Side-chain substitutions in a minibinder against 3-dehydroquinate dehydratase

The starting design is a 94-residue minibinder that lays its first helix and second strand against 3-dehydroquinate dehydratase from the Terrabacteria group. All structures and binding effects described here are computed rather than measured.

Target sequence: MTRILVLNGPNINILGRRNPGIYGVRTLDEVNRAISEKADTLGVDVSFYQSNLEGELIDRIQQSWGNIDGIVVNPGALTHYGYSLKDALIDAAVPVIEVHLGNIHAREEWRRHSVVADIARGQIAGFGWRSYTSAIEIIAGIIEEESFL

Starting design: LEGLSGEEREAYEQRERRKAASLAIMERVARVAFELFLPAYEEHGGHGVRLVLEYNPRSNSFVIGLPPEDATVEDARETARAFLAHVRRSLAAQ

A model of the two together, with the target as the first chain:
């Protein structure tokens, strides 16, 4: 069974209490349930981890070596300066899809640049919780199609 | 193909398999992007929602996002068609 790690960076733990025009009204638990429901329809397994600390995200990725097939990551603000997280994602040697709840390209200029984008297989931004469920569907397809290579 | 060594033939076949996988993946991306667009478009009363769908051949990667400009359902369909045409041209050039 395909195994996907869903990672969330700083401040994602307080979804539902942030600006709903940018982040929506759902809590992280509600978003994770929607992701699990999508994963069940696809026959893939998902695990979830969130931390406000870059080092903890790195440790979680390293703990997954050999035990996951792909990563869906919302790096939060680490999107723009998280070079250590970027290296950890590279070293995991699995497909990575970057996601954002809001449209990072419609905000301040410093929010438009992603240090993860050049090592990610794709980026999905601006569709709220559907950014994640779409990422699960696409990364499952990547893993499936590339298993024949 | 004629005159290729065993190594050259294997490399060619592997490259073609990678191209086929990339196309299948990007066809899924296009479908998912359009499926994202429709409910967002309907939830906003048929306006104010747009679709960005881009392919980067250097990294073999995609972007699905919201553009700065308004789009219709027909614009989103044309975006998906143009995306796949770009993918096909890019893969054929490899």
């Amino acid at each position: 069974m395909t195994r996907i790690l869903v990672l969330n960076g700083p401040n994602i733990n307080i979804l539902g209490r942030r600006n709903p025009g940018i982040y929506g009204v759902r809590t992280l638990d509600e978003v994770n349930r929607a992701i699990s429901e999508k994963a069940d329809t696809l026959g893939v397994d998902v695990s979830f981890y969130q931390s406000n600390l870059e080092g903890e995200l790195i440790d979680r990725i390293q703990q997954s070596w050999g035990n996951i097939d792909g990563i869906v990551v919302n790096p939060g603000a680490l999107t723009h300066y998280g070079y250590s997280l970027k290296d950890a994602l590279i070293d995991a040697a699995v497909p990575v899809i970057e996601v954002h709840l809001g449209n990072i390209h419609a905000r301040e200029e410093w929010r438009r640049h992603s240090v993860v984008a050049d090592i990610a297989r794709g980026q999905i931004a601006g569709f709220g919780w559907r950014s994640y469920t779409s990422a699960i569907e696409i990364i499952a397809g990547i893993i499936e199609e590339e298993s024949f290579l | 193909l004629e005159g290729l060594s065993g190594e050259e033939r294997e490399a060619y076949e592997q490259r073609e398999r990678r191209k086929a996988a990339s196309l299948a993946i990007m066809e899924r991306v296009a479908r998912v992007a359009f499926e994202l667009f429709l409910p967002a478009y309907e939830e906003h009363g048929g306006h104010g929602v747009r679709l960005v769908l881009e392919y980067n051949p250097r990294s073999n990667s995609f972007v699905i996002g919201l553009p700065p400009e308004d789009a219709t359902v027909e614009d989103a369909r044309e975006t998906a068609r143009a995306f796949l045409a770009h993918v096909r041209r890019s893969l054929a050039a490899q």

The binder's helix follows the target surface from R130 to L149, while its strand residues F62 and I64 form backbone hydrogen bonds with target R121, Q123 and A125. Substitutions are always in the binder, and each mutant is compared with the parent sequence, the best design up to that point.

The first mutant combines A21V and R28N in the helix. A21 rests against target E145 and L149, while R28 meets target G141 and forms a salt bridge with E144. Predicted binding is improved, and both substitutions enter the parent sequence. V21 also reaches target E146, whereas N28 loses the bridge and only grazes the surface. The larger valine may account for the gain, although this pair cannot establish that.

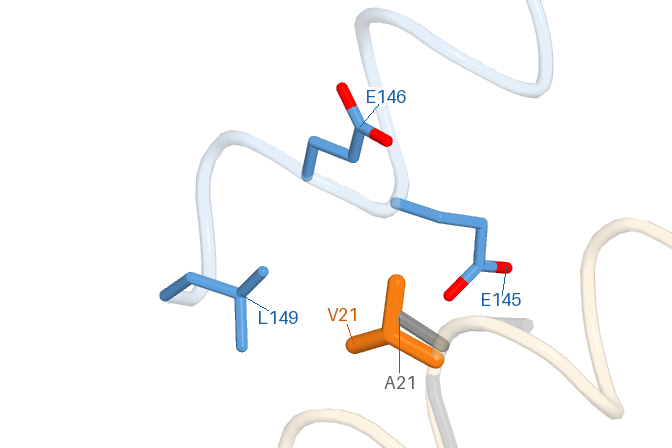
A21V beside target E145, E146 and L149, with the old side chain gray, the new one orange and target residues blue. These views use one predicted model apiece and draw its polar contacts as dashes; the description keeps to bonds found in a majority of the models.

E43D and E54L alter two glutamates that form salt bridges with target R130 and R107, respectively. The pair is predicted to weaken binding greatly. The shorter D43 hardly reaches its arginine, and L54 has no lasting target contact, suggesting that one or both bridges matter.

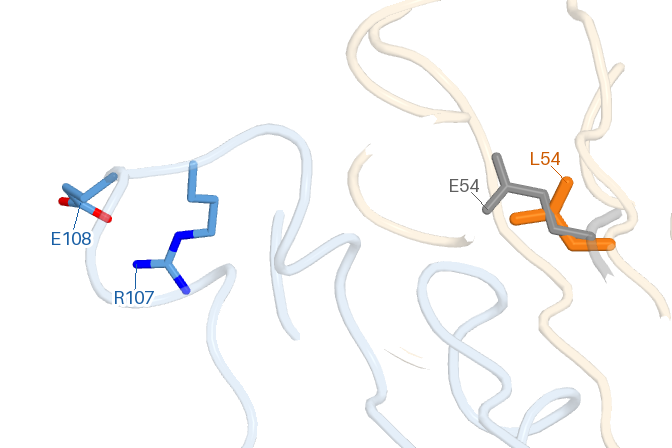
E54L with target R107 and E108.

Next come R18V, at a helix contact with target L149, and I64W, at a strand position lying against target I124 and F127. This mutant is far inferior by the score. V18 keeps its contact, and W64 retains the backbone pairing while extending to target S134 and I138. However, binder L36 loses target S134 and binder F62 loses target I97, so the bulky indole may displace its neighbors.

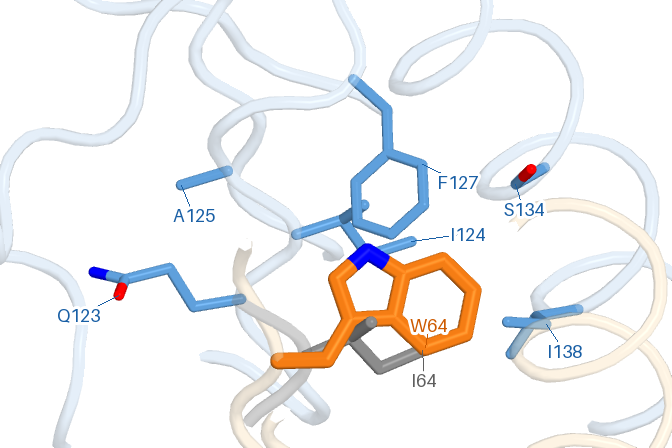
I64W among target Q123, I124, A125, F127, S134 and I138.

L38A changes a helix residue with no stable target contact, and V63S changes a strand residue that touches target W110 and R111. Predicted binding is reduced. A38 remains out of contact, while S63 gives up both partners and merely brushes target Q123. Loss of the valine's nonpolar packing is a plausible cause.

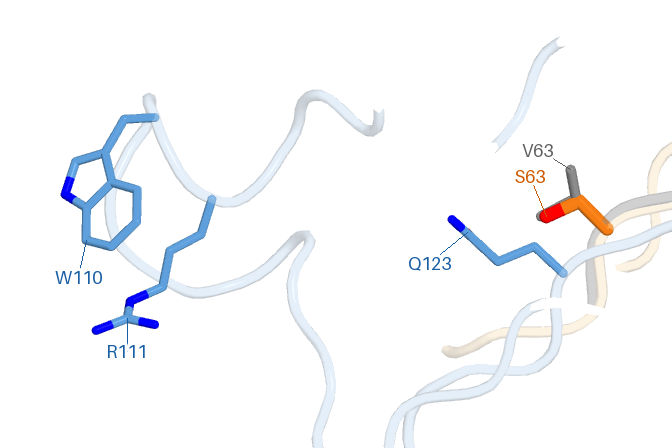
V63S with target W110, R111 and Q123.

A24H and V29L enlarge helix residues facing target E145 and I138, respectively. Together they sharply reduce predicted binding. Both contacts persist, and H24 even adds a hydrogen bond to target E145, so the contacts do not explain the result.

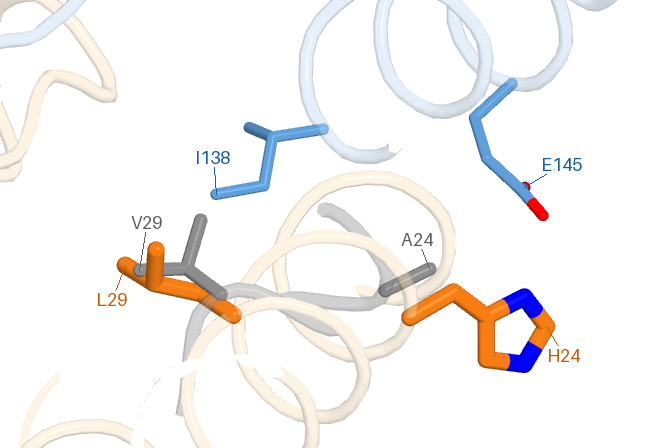
A24H and V29L opposite target E145 and I138.

V29M revisits the contact with target I138, accompanied by R31N at a salt bridge to target E137. The mutant is far inferior by the score. M29 still meets the isoleucine, but N31 loses the bridge and binder F62 parts from target I97. The missing charge pair may contribute, as may a shortage of room at position 29.

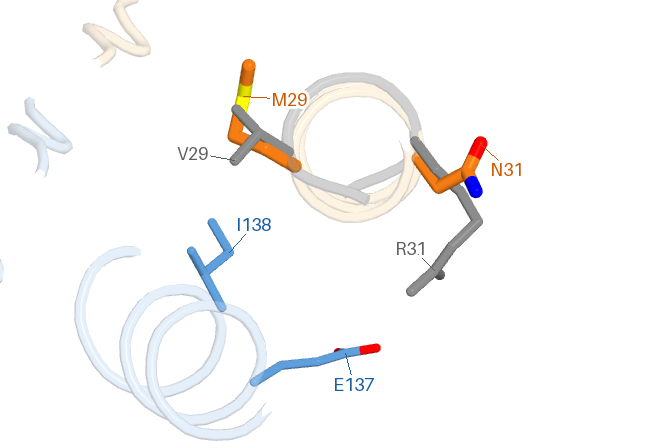
V29M and R31N with target E137 and I138.

R17Y and N28Y replace two lightly engaged helix residues, the first near target L149 and the second near target E137, I138 and G141. Predicted binding is essentially unchanged, and the parent sequence stays. Y17 lies against target F148 and L149, while Y28 settles onto its neighbors and hydrogen-bonds to the backbone of target E137. These gains may be offset as binder A24 loses target E145 and binder R31 loses its salt bridge.

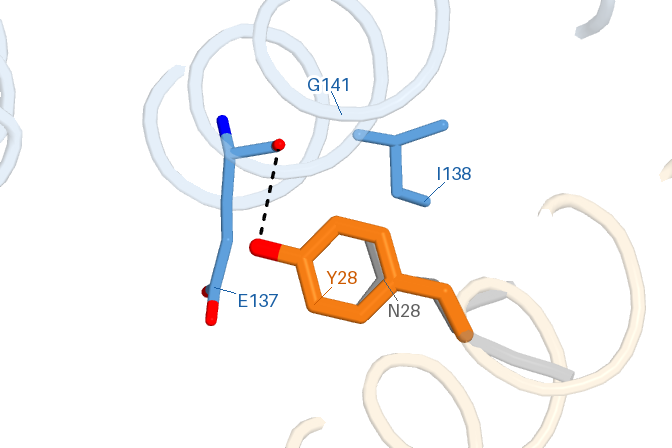
N28Y beside target E137, I138 and G141.

S61F alters a strand contact with target R121, and L66E alters a loop residue that covers target G126 and F127 and bonds through its backbone to N103. Binding is predicted to weaken markedly. F61 spreads over target A117 and A120 through Q123, while E66 keeps its contacts and adds a backbone bond to target A125. The extra contacts do not explain the decline, though placing a carboxylate against a nonpolar ring could be costly.

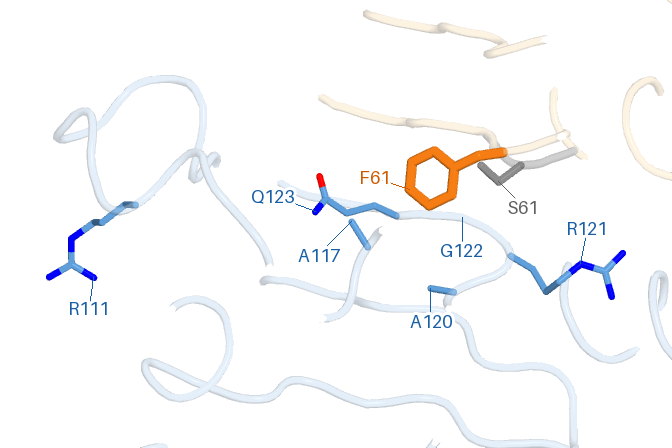
S61F with target R111, A117, A120, R121, G122 and Q123.

L36A trims a helix residue touching target F127, R130 and S134, while G65Y adds a side chain where the strand skims target A125 and F127. This mutant is superior by the score and becomes the parent sequence. Y65 lies against target H105 and A125, and A36 retains only target F127. Binder A40 loses that same ring, and binder L66 loses its bond to target N103. New aromatic packing, relief of crowding or both could explain the gain.

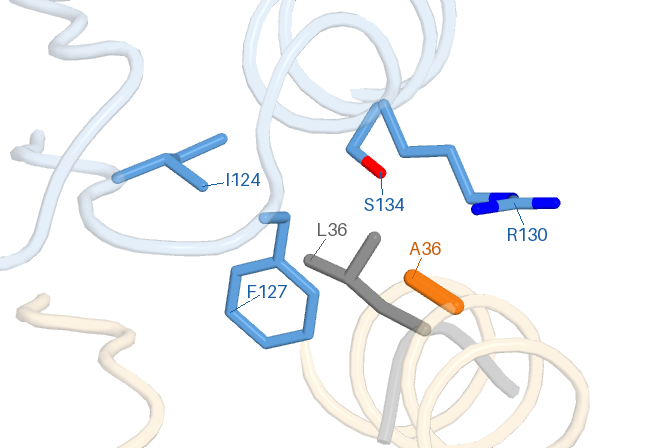
L36A among target I124, F127, R130 and S134.

P39V and Y65W change the helix contact with target R130 and the strand contact with target H105 and A125. Predicted binding stays about level, and neither is kept. Both new residues hold the same partners, suggesting that either aromatic side chain suits position 65.

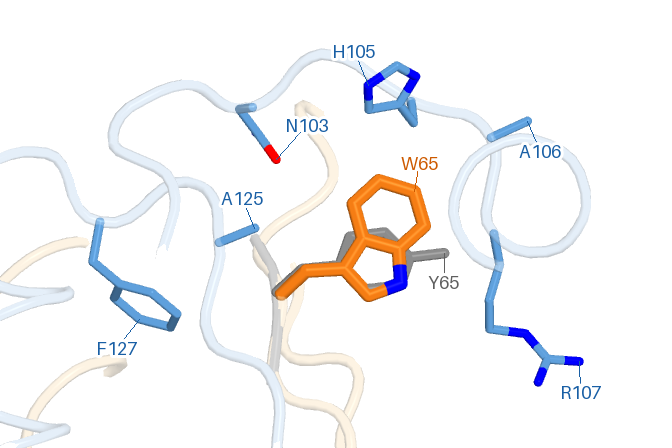
Y65W with target N103, H105, A106, R107, A125 and F127.

In the helix, I25F replaces a residue nestled against target I142, E145 and E146, and A36R replaces one against target F127. Predicted binding is greatly reduced. F25 keeps only target I142. R36 leaves the ring and forms a salt bridge with target E137, but also approaches the positive target K38. Poorer fit and charge repulsion are both possible causes.

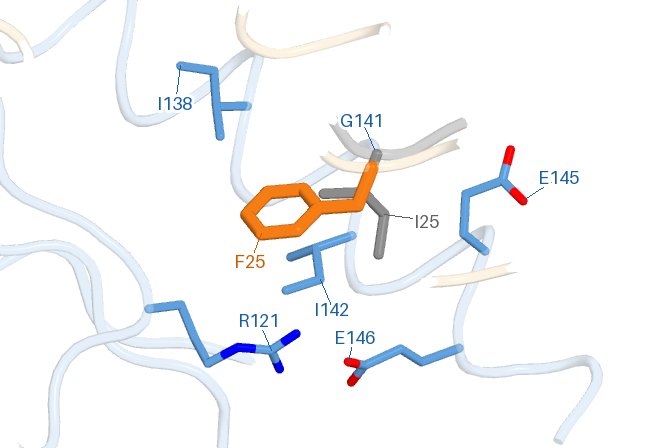
I25F with target R121, I138, G141, I142, E145 and E146.

I25R changes the same isoleucine, together with F37L at a faint helix contact with target F127. By the score, the result is far inferior. L37 engages target F127 and S134, but R25 retains only target I142 and sits near the like-charged target R121. Binder R18, V21 and A36 each lose a contact, which suggests a less well seated helix.

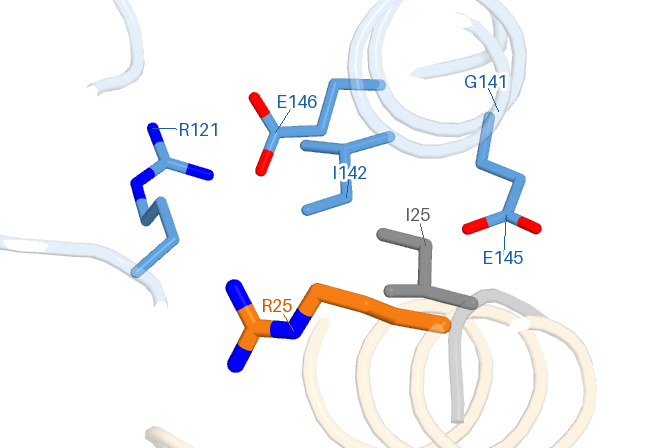
I25R with target R121, G141, I142, E145 and E146.

N28R restores the original arginine where asparagine skims target E137, I138 and G141, and P39A replaces the proline against target R130. Predicted binding is effectively unchanged, so the parent sequence stands. R28 rests on target G141 without recovering its salt bridge, and A39 preserves the proline's contact. This tolerance hints that A21V mattered more in the first mutant, although the surrounding sequence now differs.

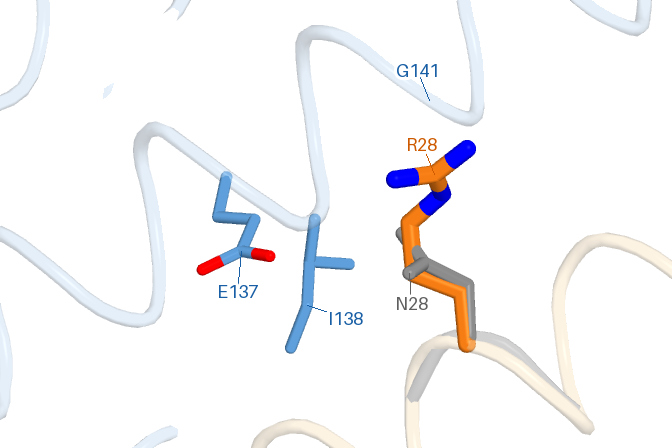
N28R near target E137, I138 and G141.

I25V shortens the side chain facing target I142, E145 and E146, while L51Y changes a loop residue at the edge of target F127. The combination is predicted to weaken binding. Y51 remains peripheral and V25 no longer reaches target E146, so the isoleucine's extra carbon may be useful.

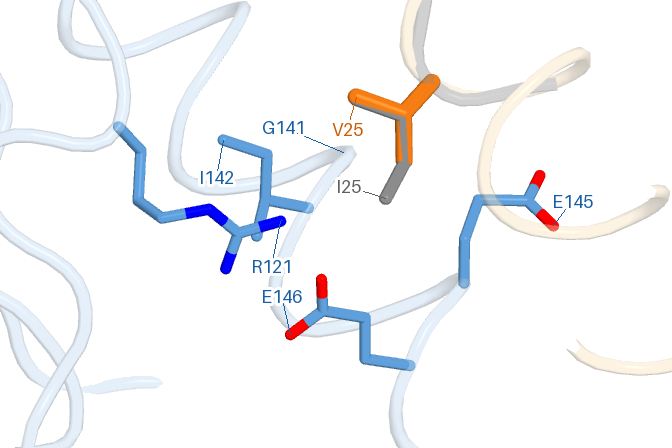
I25V with target R121, G141, I142, E145 and E146.

I25R returns at that helix site, now with F62L. Besides pairing with the target backbone, F62 contacts target I97, R121, G122, I124 and I138. Predicted binding is severely reduced. The binder cannot be placed reliably, so its new contacts are unknown. Disturbing hydrophobic packing on both helix and strand may be responsible.

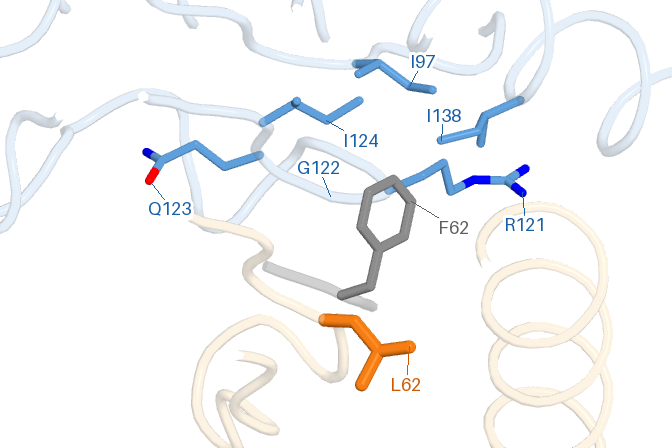
F62L with target I97, R121, G122, Q123, I124 and I138.

I25N puts a polar amide at the position facing target I142, E145 and E146, and S61E puts an acid at the contact with target R121. This mutant is far inferior by the score. N25 trades the isoleucine's partners for target G141, bonding to its backbone, while E61 touches the arginine without forming a salt bridge. The hydrogen bond probably cannot replace the lost packing.

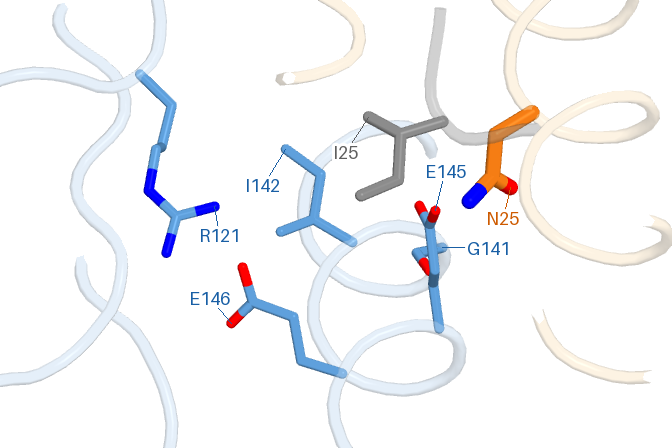
I25N with target R121, G141, I142, E145 and E146.

R17W in the helix and P67T in the loop alter glancing contacts with target L149 and N103, respectively. There is no appreciable change in predicted binding, and neither is retained. W17 stays marginal and T67 makes no persistent contact, consistent with both positions contributing little.

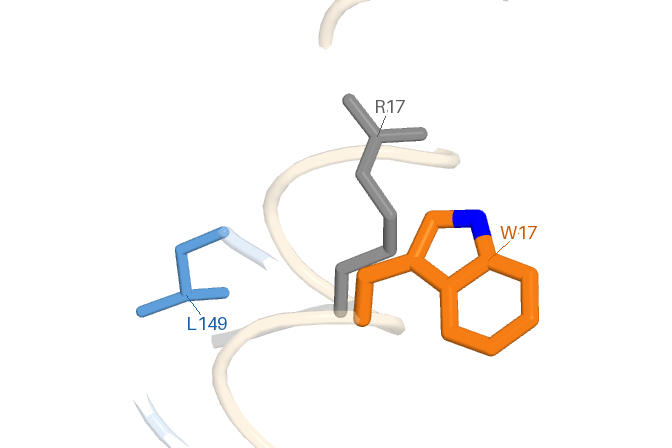
R17W near target L149.

F37Y and P39G change helix residues that brush target F127 and rest on target R130, respectively. Predicted binding is about the same, leaving the parent sequence in place. Y37 stays at the fringe and G39 scarcely meets the arginine, so close packing at position 39 appears dispensable.

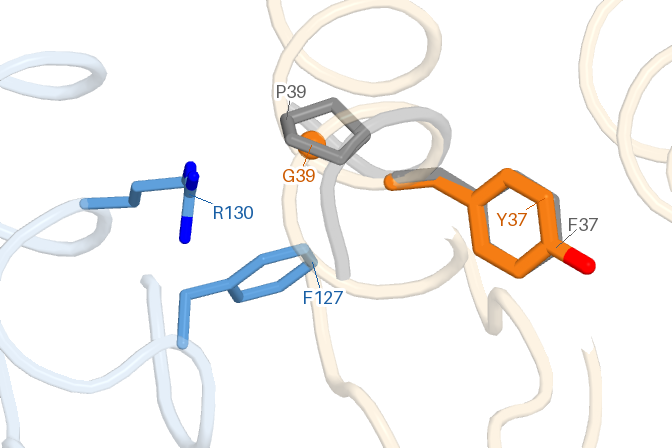
F37Y and P39G with target F127 and R130.

The best design overall carries A21V, R28N, L36A and G65Y. It is far superior to the starting design by the score, and its interface is predicted with confidence.

Final design: LEGLSGEEREAYEQRERRKAVSLAIMENVARVAFEAFLPAYEEHGGHGVRLVLEYNPRSNSFVIYLPPEDATVEDARETARAFLAHVRRSLAAQ

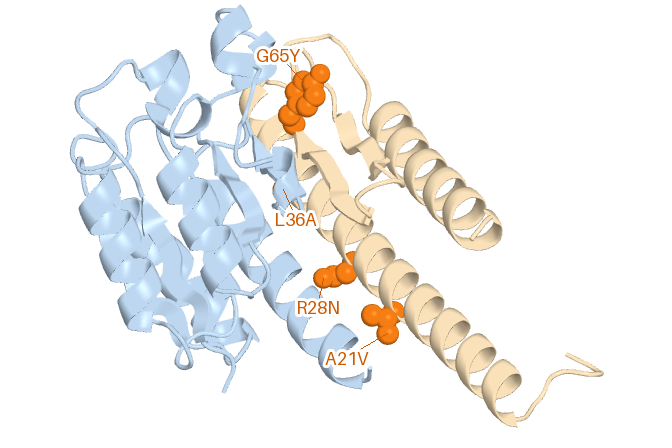
The final complex, with the target pale blue, the binder pale orange and side chains that differ from the start as orange spheres.

For this target, the predictions favor a strand paired with the backbone of target R121, Q123 and A125, beside a helix with closely fitted nonpolar side chains. On the binder strand, this means phenylalanine at 62, valine at 63, isoleucine at 64 and tyrosine or tryptophan at 65, followed by leucine at 66 over target F127. On the helix, it means valine at 21, 29 and 32, alanine at 24 and 36, and especially isoleucine at 25 against target I142. Every mutant altering that isoleucine has weaker predicted binding, although these preferences are all inferred from paired substitutions or from contacts alone.

The predictions also favor keeping the salt bridges from binder R31, E43 and E54 to target E137, R130 and R107, while binder positions 17, 28 and 39 tolerate variety. They argue against extra bulk at 24, 29 and 64, and against charge at 25, 36 and 66, even where the new side chain gains contacts.